Engineer: This site on the bacterial conjugal transfer protein TraB is a hydrophobic helical surface bordered by lysines and glutamates. How does an antibody Fv cover the greasy part while accommodating the charges?

The target is: MSSPAAKDRATGNEQTVSNESILKIAKEIAVKFIEVGRITPASFDRDFKNIHTTIEAAVGKEQQ

The starting Fv is: VH: QVQLQQSGPRLVRPSQTLSLTCAISGDSNSNGLQIWSWIRQSPSRGLEWLGRTLYFFLILNDYAVSVKSRITVNPDTSRNQFTLQLNSVTPEDTALYYCARSPLFRGRFGIWGQGTLVTVSS VL: QSALTQPASVSGSPGQSITISCTGTSSDFSDDDSVSWYQQHPDKAPKVLLYEVSKRPSGVSSRFSGSKSGNTASLTISGLQAEDQADYHCSSRVTITDSVFGGGTKLTVL

Predicted structure:
Amino acid sequence: MSSPAAKDRATGNEQTVSNESILKIAKEIAVKFIEVGRITPASFDRDFKNIHTTIEAAVGKEQQ
Amino acid sequence: QVQLQQSGPRLVRPSQTLSLTCAISGDSNSNGLQIWSWIRQSPSRGLEWLGRTLYFFLILNDYAVSVKSRITVNPDTSRNQFTLQLNSVTPEDTALYYCARSPLFRGRFGIWGQGTLVTVSS
Amino acid sequence: QSALTQPASVSGSPGQSITISCTGTSSDFSDDDSVSWYQQHPDKAPKVLLYEVSKRPSGVSSRFSGSKSGNTASLTISGLQAEDQADYHCSSRVTITDSVFGGGTKLTVL
């Protein structure tokens, strides 16, 4: 197949979820958390990072 | 592989609550970021998404506007299932009810229960 | 939560190609890759045929293809076969959880 450095994820091959898609989903989740009072201005940076990191980890598992 | 098995009464009287259960079996290692939905089908309205539950640090529920005042979807992780409650039913709620799973990304309903025909009549 | 618009029925002869349209509003298609198609035979649950407009799950024939232009998605079935006779539903995912379906199209193979 291709070299490991150039082809860890096959380009155009597929199931790769873009950073933009991850951010879109993170935003939608964050909106739901705001609606239920779980995110405030004081906690936003921490909570959004946690959401984003969790989604990134889930994407890695789904693509394997 | 994940399978969905539905149960619940098939006849409900007007003004009562329609209650259905969807049991989840099979490979559970991917269940954490999946969306669990109820969808119904009738000749007059076709397929109609009703609502869903999603666990992401907490239970996040959403419901279709048309039923939002009457619907509850409840997860039961201890029994690996989720339920539908639709209050104050009328004959217009007569339909074939499905539970279904979709992924958080690449949204499509890839796994469906077998369907439950619920009739609402006197 | 508006329904997407599909023709009520479509027909074709074996070997022909047919196309089923699915039209919504701009908000129904706010995500460019949100469209899925489902095949449903009598007395069976729907089965995913296409997702993300044109992607086929494993096991789905290459005779099924999809496209989208503006607010109209299309399912094309080439080389019609008798087993293609079924109901076909389109859907769009409006948010991560909120989906809207079309009214369904009954395909008759003549």

Analyst: The structures and outcomes I describe are all computed predictions, untested by experiment. Numbering runs sequentially along each chain, not by an antibody scheme.

Engineer: What do light-chain Tyr51Lys, in the framework, and Thr95Val, in CDR-L3, do?

Analyst: The modelled interaction is essentially unchanged. Light-chain position 51 loses a glancing contact with target Gln15, while light-chain Val95 sits more snugly against target Glu28. The starting design remains the running best.

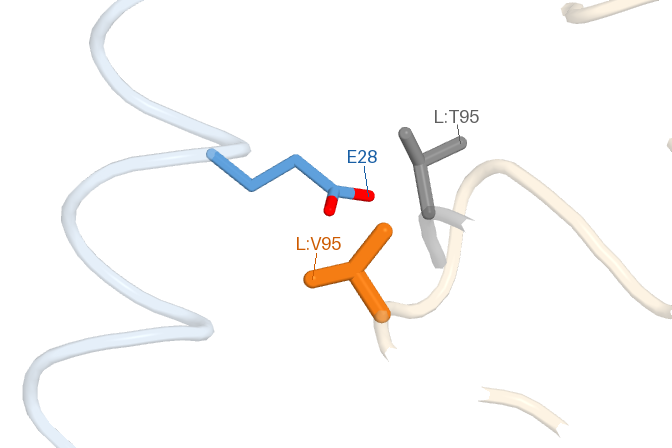
Light-chain Thr95Val beside target Glu28, with the old side chain gray, the new one orange and the target blue. Here and below, any dashes link polar atoms that lie close in one sampled model; only those that persist from model to model count as bonds in the text.

Engineer: And heavy-chain Phe56Ser with Leu58Trp, in CDR-H2?

Analyst: Predicted stability holds level, so neither is kept. Serine gives up phenylalanine's contacts with target Ile29, Phe33, Ile51, Thr54 and Ile55. The tryptophan reaches Phe33 and Ile51 in that patch, so its bulk may compensate.

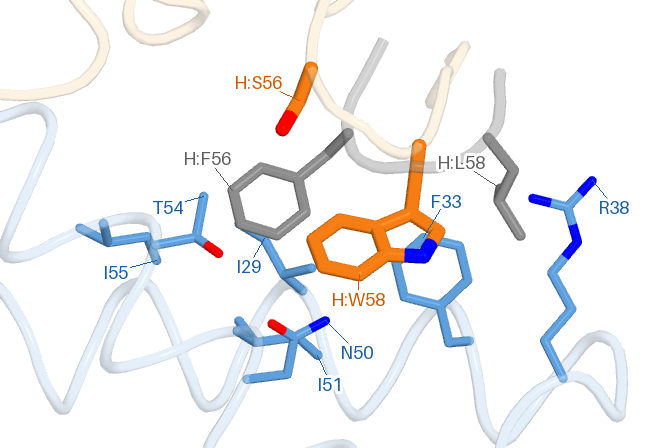
Heavy-chain Phe56Ser and Leu58Trp near target Ile29, Phe33, Ile51 and Ile55.

Engineer: What about light-chain Thr97Ser?

Analyst: It is expected neither to help nor to hurt. This CDR-L3 position goes from no lasting contact to merely brushing target Lys32.

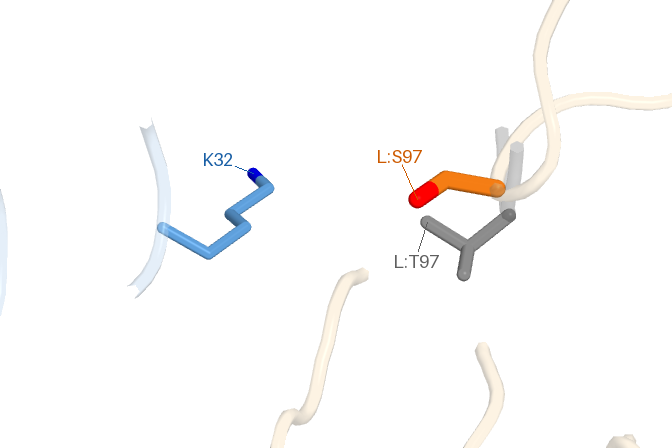
Light-chain Thr97Ser beside target Lys32.

Engineer: How does heavy-chain Gly32Ile fare in CDR-H1?

Analyst: The prediction hardly moves. The added side chain only grazes target Ala58, probably burying little surface.

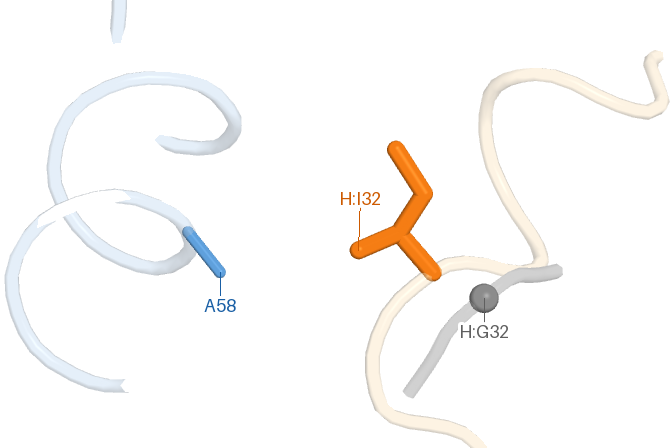
Heavy-chain Gly32Ile near target Ala58, with the old binder overlaid on the new pose.

Engineer: Suppose heavy-chain Phe105Gln comes with light-chain Ile96His.

Analyst: That is predicted to destabilize the complex severely. The CDR-H3 phenylalanine nestles among target Val17, Ser21, Ile22, Ile25, Ile55 and Val59, while the isoleucine lies against target Glu28 and makes a backbone hydrogen bond to it. The variant has no reliable pose. Polar glutamine plausibly suits that hydrophobic pocket poorly, but either substitution could be responsible.

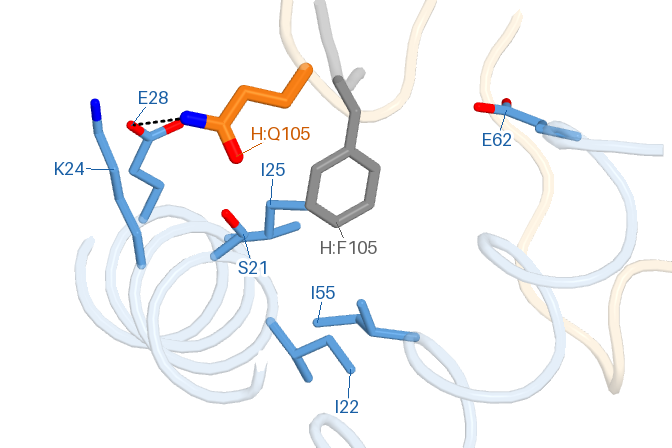
Heavy-chain Phe105Gln among target Ser21, Ile22, Ile25 and Ile55.

Engineer: What of heavy-chain Phe56Tyr with Phe57Thr?

Analyst: The modelled interaction gets weaker, and the pose is too uncertain to read. One substitution adds a hydroxyl at a hydrophobic patch, and the other removes a ring from target Phe33 and Thr54. Either could be costly.

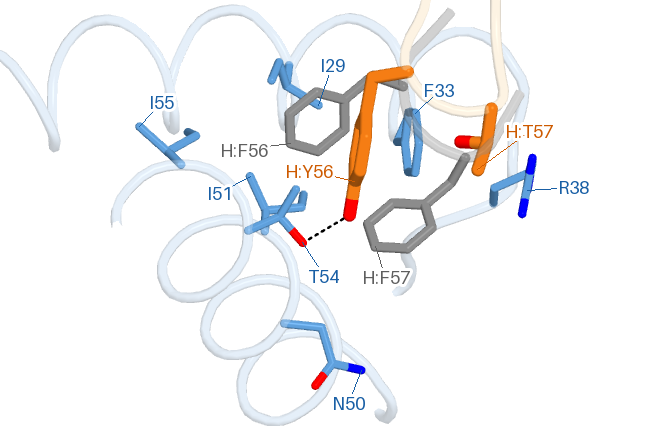
Heavy-chain Phe56Tyr and Phe57Thr near target Phe33, Ile51 and Thr54.

Engineer: And heavy-chain Leu104Ile, in CDR-H3?

Analyst: This is expected to help, and it becomes the running best. Both isomers rest on target Ile25, and neighboring residues actually lose some packing. Isoleucine's branching near the backbone may suit the loop, but the contacts don't explain the gain.

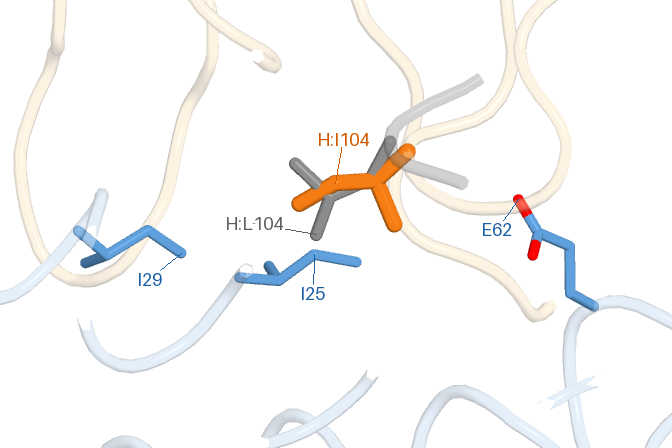
Heavy-chain Leu104Ile with target Ile25, Ile29 and Glu62.

Engineer: On that background, what about heavy-chain Phe57Leu with light-chain Thr95Ile?

Analyst: Modelled binding stays about the same. The leucine keeps target Phe33 but loses Thr54, and the isoleucine trades packing against target Glu28 for a faint touch on Ile25. The pose shifts, with heavy-chain Phe105 regaining target Ser21 and Ile22, perhaps offsetting the losses.

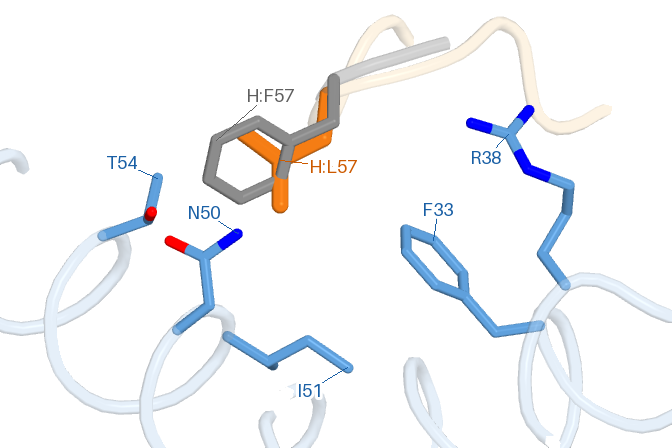
Heavy-chain Phe57Leu near target Phe33 and Thr54.

Engineer: The next step pairs heavy-chain Asn31Tyr with Phe56Leu. What happens?

Analyst: Together they are expected to hurt. Tyrosine loses asparagine's slight contacts with target Lys61, Glu62 and Gln64. Leucine holds target Thr54 but lets go of Ile29, Ile51 and Ile55, suggesting it is too small here, though its effect isn't isolated.

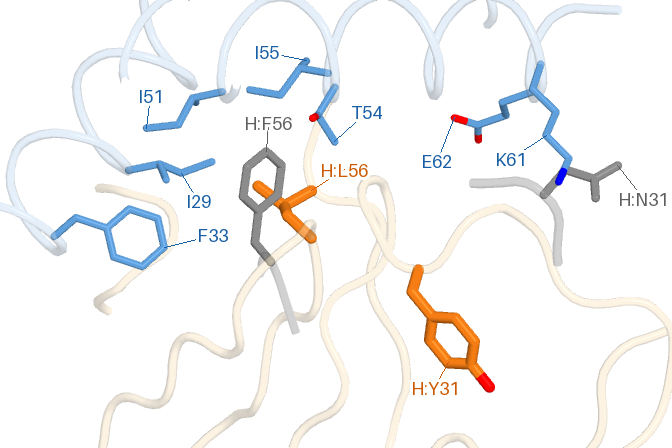
Heavy-chain Asn31Tyr and Phe56Leu with target Ile29, Ile51, Thr54 and Glu62.

Engineer: What does light-chain Thr95Ser do?

Analyst: It makes no appreciable predicted difference. Losing the methyl group loosens contact with target Glu28, while heavy-chain Arg106 gains a hydrogen bond to the backbone of target Gln15.

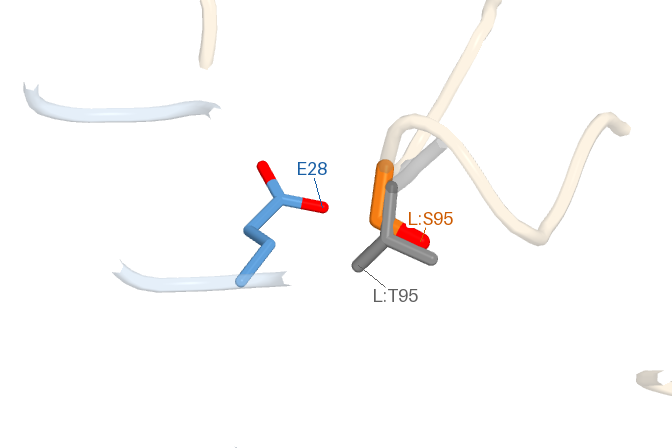
Light-chain Thr95Ser beside target Glu28.

Engineer: And heavy-chain Phe56Ser with Pro103His?

Analyst: The pair is predicted to destabilize the complex. In a shifted pose, the CDR-H3 histidine hydrogen-bonds to target Glu62, where proline has no steady partner. Serine again abandons the hydrophobic patch, now with no tryptophan to fill in, which probably outweighs the new bond.

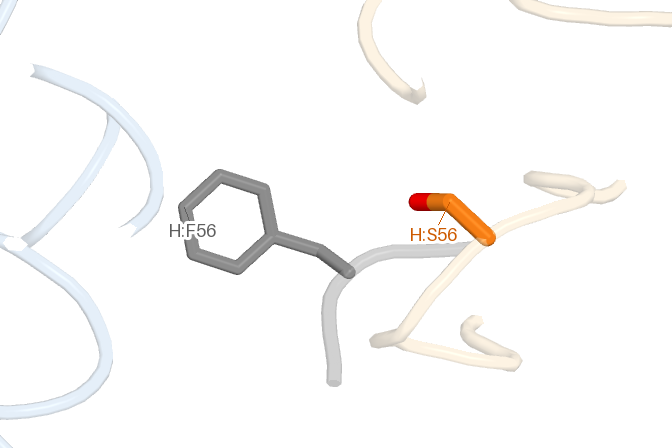
Heavy-chain Phe56Ser, with the old binder overlaid on the new pose and no target residue close enough to draw.

Engineer: How about heavy-chain Leu33Tyr with Phe57Leu?

Analyst: The prediction is level with the running best. The CDR-H1 tyrosine keeps target Ala58 and adds Thr54, which the new leucine drops while retaining target Phe33. The exchange may simply balance out.

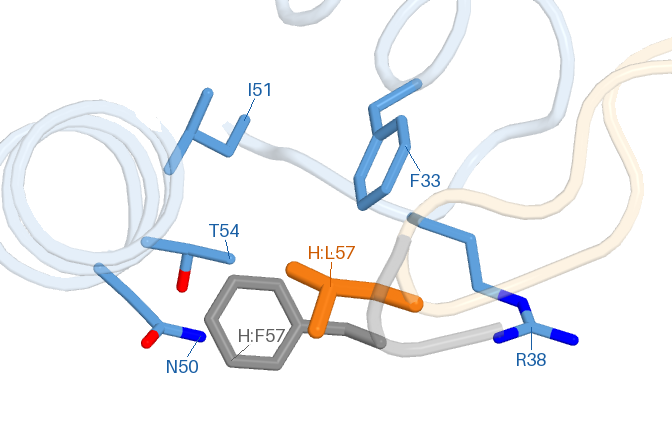
Heavy-chain Phe57Leu with target Phe33, Ile51 and Thr54.

Engineer: What if heavy-chain Pro103Asn accompanies the reversal Ile104Leu?

Analyst: Expected stability barely changes, so isoleucine stays. The pose shifts, but asparagine, like proline, finds no steady partner, and leucine still meets target Ile25. The contacts don't show why undoing the earlier gain costs so little here.

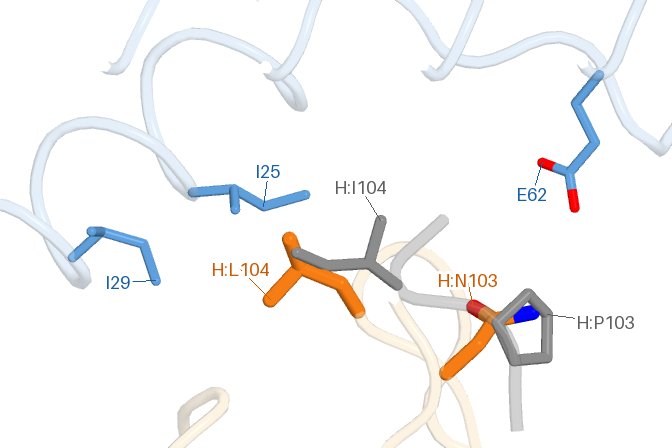
Heavy-chain Pro103Asn and Ile104Leu near target Ile25, Ile29 and Glu62.

Engineer: And heavy-chain Phe57Gly with Pro103His?

Analyst: The modelled interaction gets stronger, and both are carried forward. Glycine surrenders target Phe33 and Thr54, but the pose shifts and heavy-chain Phe56 picks up that phenylalanine. The histidine and heavy-chain Asn31 both hydrogen-bond to target Glu62, although heavy-chain Arg52 comes near the like-charged target Lys32. Since the same histidine fares worse alongside heavy-chain Phe56Ser, the ring at 57 seems more dispensable than the one at 56.

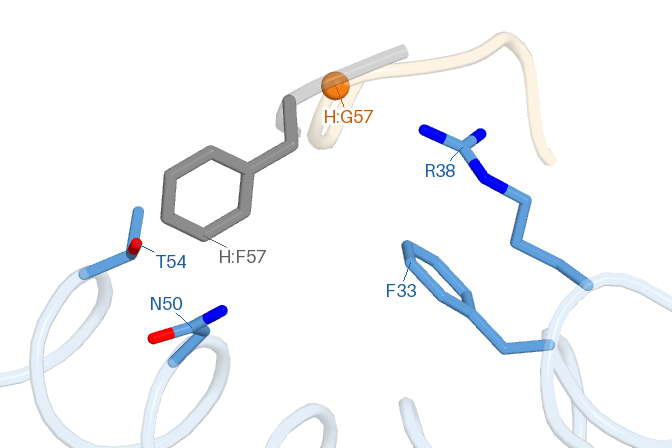
Heavy-chain Phe57Gly near target Phe33, Arg38, Asn50 and Thr54.

Engineer: What do heavy-chain Leu58Met and Gly107Lys do?

Analyst: They are predicted to stabilize the complex and join the running best. Flexible methionine keeps target Phe33 and exchanges Arg38 for Val36, plausibly a better hydrophobic match, while heavy-chain Phe56 loses target Phe33. The CDR-H3 lysine, like glycine, makes no steady contact but could affect loop shape or charge, so neither substitution gets sole credit.

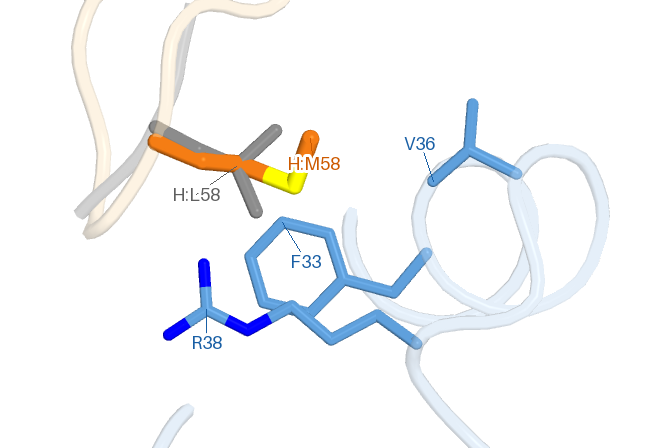
Heavy-chain Leu58Met with target Phe33, Val36 and Arg38.

Engineer: How does heavy-chain Leu60Phe fare?

Analyst: It is neutral in the prediction and isn't kept. Either side chain at this CDR-H2 position lies against target Lys32 and Phe33, so the ring finds no new partner.

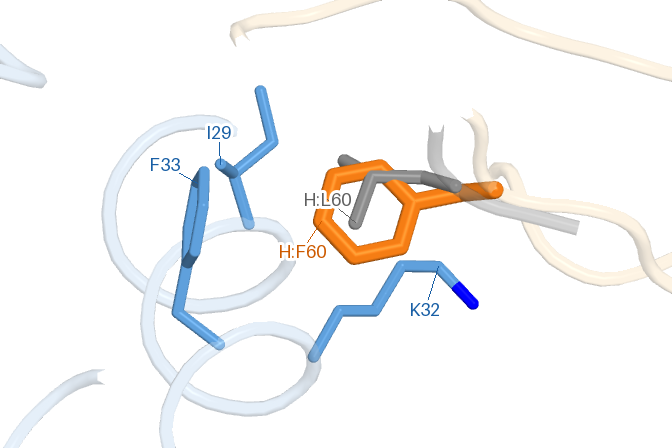
Heavy-chain Leu60Phe beside target Ile29, Lys32 and Phe33.

Engineer: And heavy-chain Leu33Arg?

Analyst: The modelled interaction gets much weaker. Leucine fits against target Ala58, Val59 and Glu62, whereas arginine only skims target Thr54. The pose shifts, heavy-chain His103 loses its bond to target Glu62, and heavy-chain Phe105 loses target Ser21 and Ile22. A long, charged side chain apparently fits poorly here and unsettles its neighbors.

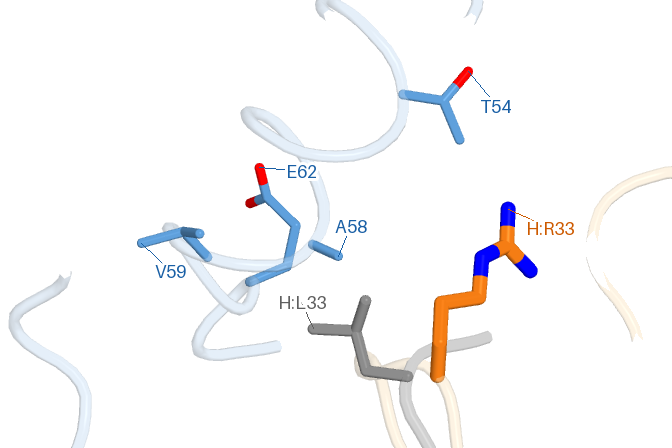
Heavy-chain Leu33Arg near target Thr54, Ala58, Val59 and Glu62.

Engineer: Which design is best overall?

Analyst: The one carrying heavy-chain Phe57Gly, Leu58Met, Pro103His, Leu104Ile and Gly107Lys. Its modelled interaction is much stronger than the starting design's, with moderate confidence in the interface.

Its sequence is: VH: QVQLQQSGPRLVRPSQTLSLTCAISGDSNSNGLQIWSWIRQSPSRGLEWLGRTLYFGMILNDYAVSVKSRITVNPDTSRNQFTLQLNSVTPEDTALYYCARSHIFRKRFGIWGQGTLVTVSS VL: QSALTQPASVSGSPGQSITISCTGTSSDFSDDDSVSWYQQHPDKAPKVLLYEVSKRPSGVSSRFSGSKSGNTASLTISGLQAEDQADYHCSSRVTITDSVFGGGTKLTVL

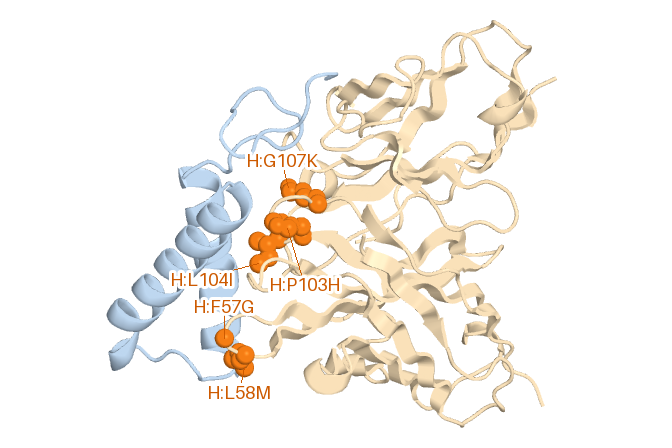
The whole final complex, with the target pale blue, the binder pale orange and side chains that differ from the start as orange spheres.

Engineer: What does this target want from a binder?

Analyst: The predictions favor a hydrophobic core built on heavy-chain Phe56 and Phe105, whose rings cover the target's isoleucine-rich helices. Around them, they favor nonpolar heavy-chain side chains: Leu33 against target Ala58 and Val59, Ile104 against target Ile25, and Met58 and Leu60 against target Phe33. Heavy-chain position 57 can be small, at least alongside His103.

At the rim, the favored design gives the charges partners. Heavy-chain Asn31, His103 and Arg106 engage target Glu62, while heavy-chain Asp62 and Arg108 form salt bridges with target Lys32 and Glu14, respectively. Light-chain Asp31 pairs with target Lys24, and light-chain Ile96 makes a backbone hydrogen bond to target Glu28.

The predictions argue against arginine at heavy-chain 33 and, less directly because those substitutions come in pairs, against making either core phenylalanine smaller or more polar without replacing its packing. Small changes to glancing contacts are expected to offer little.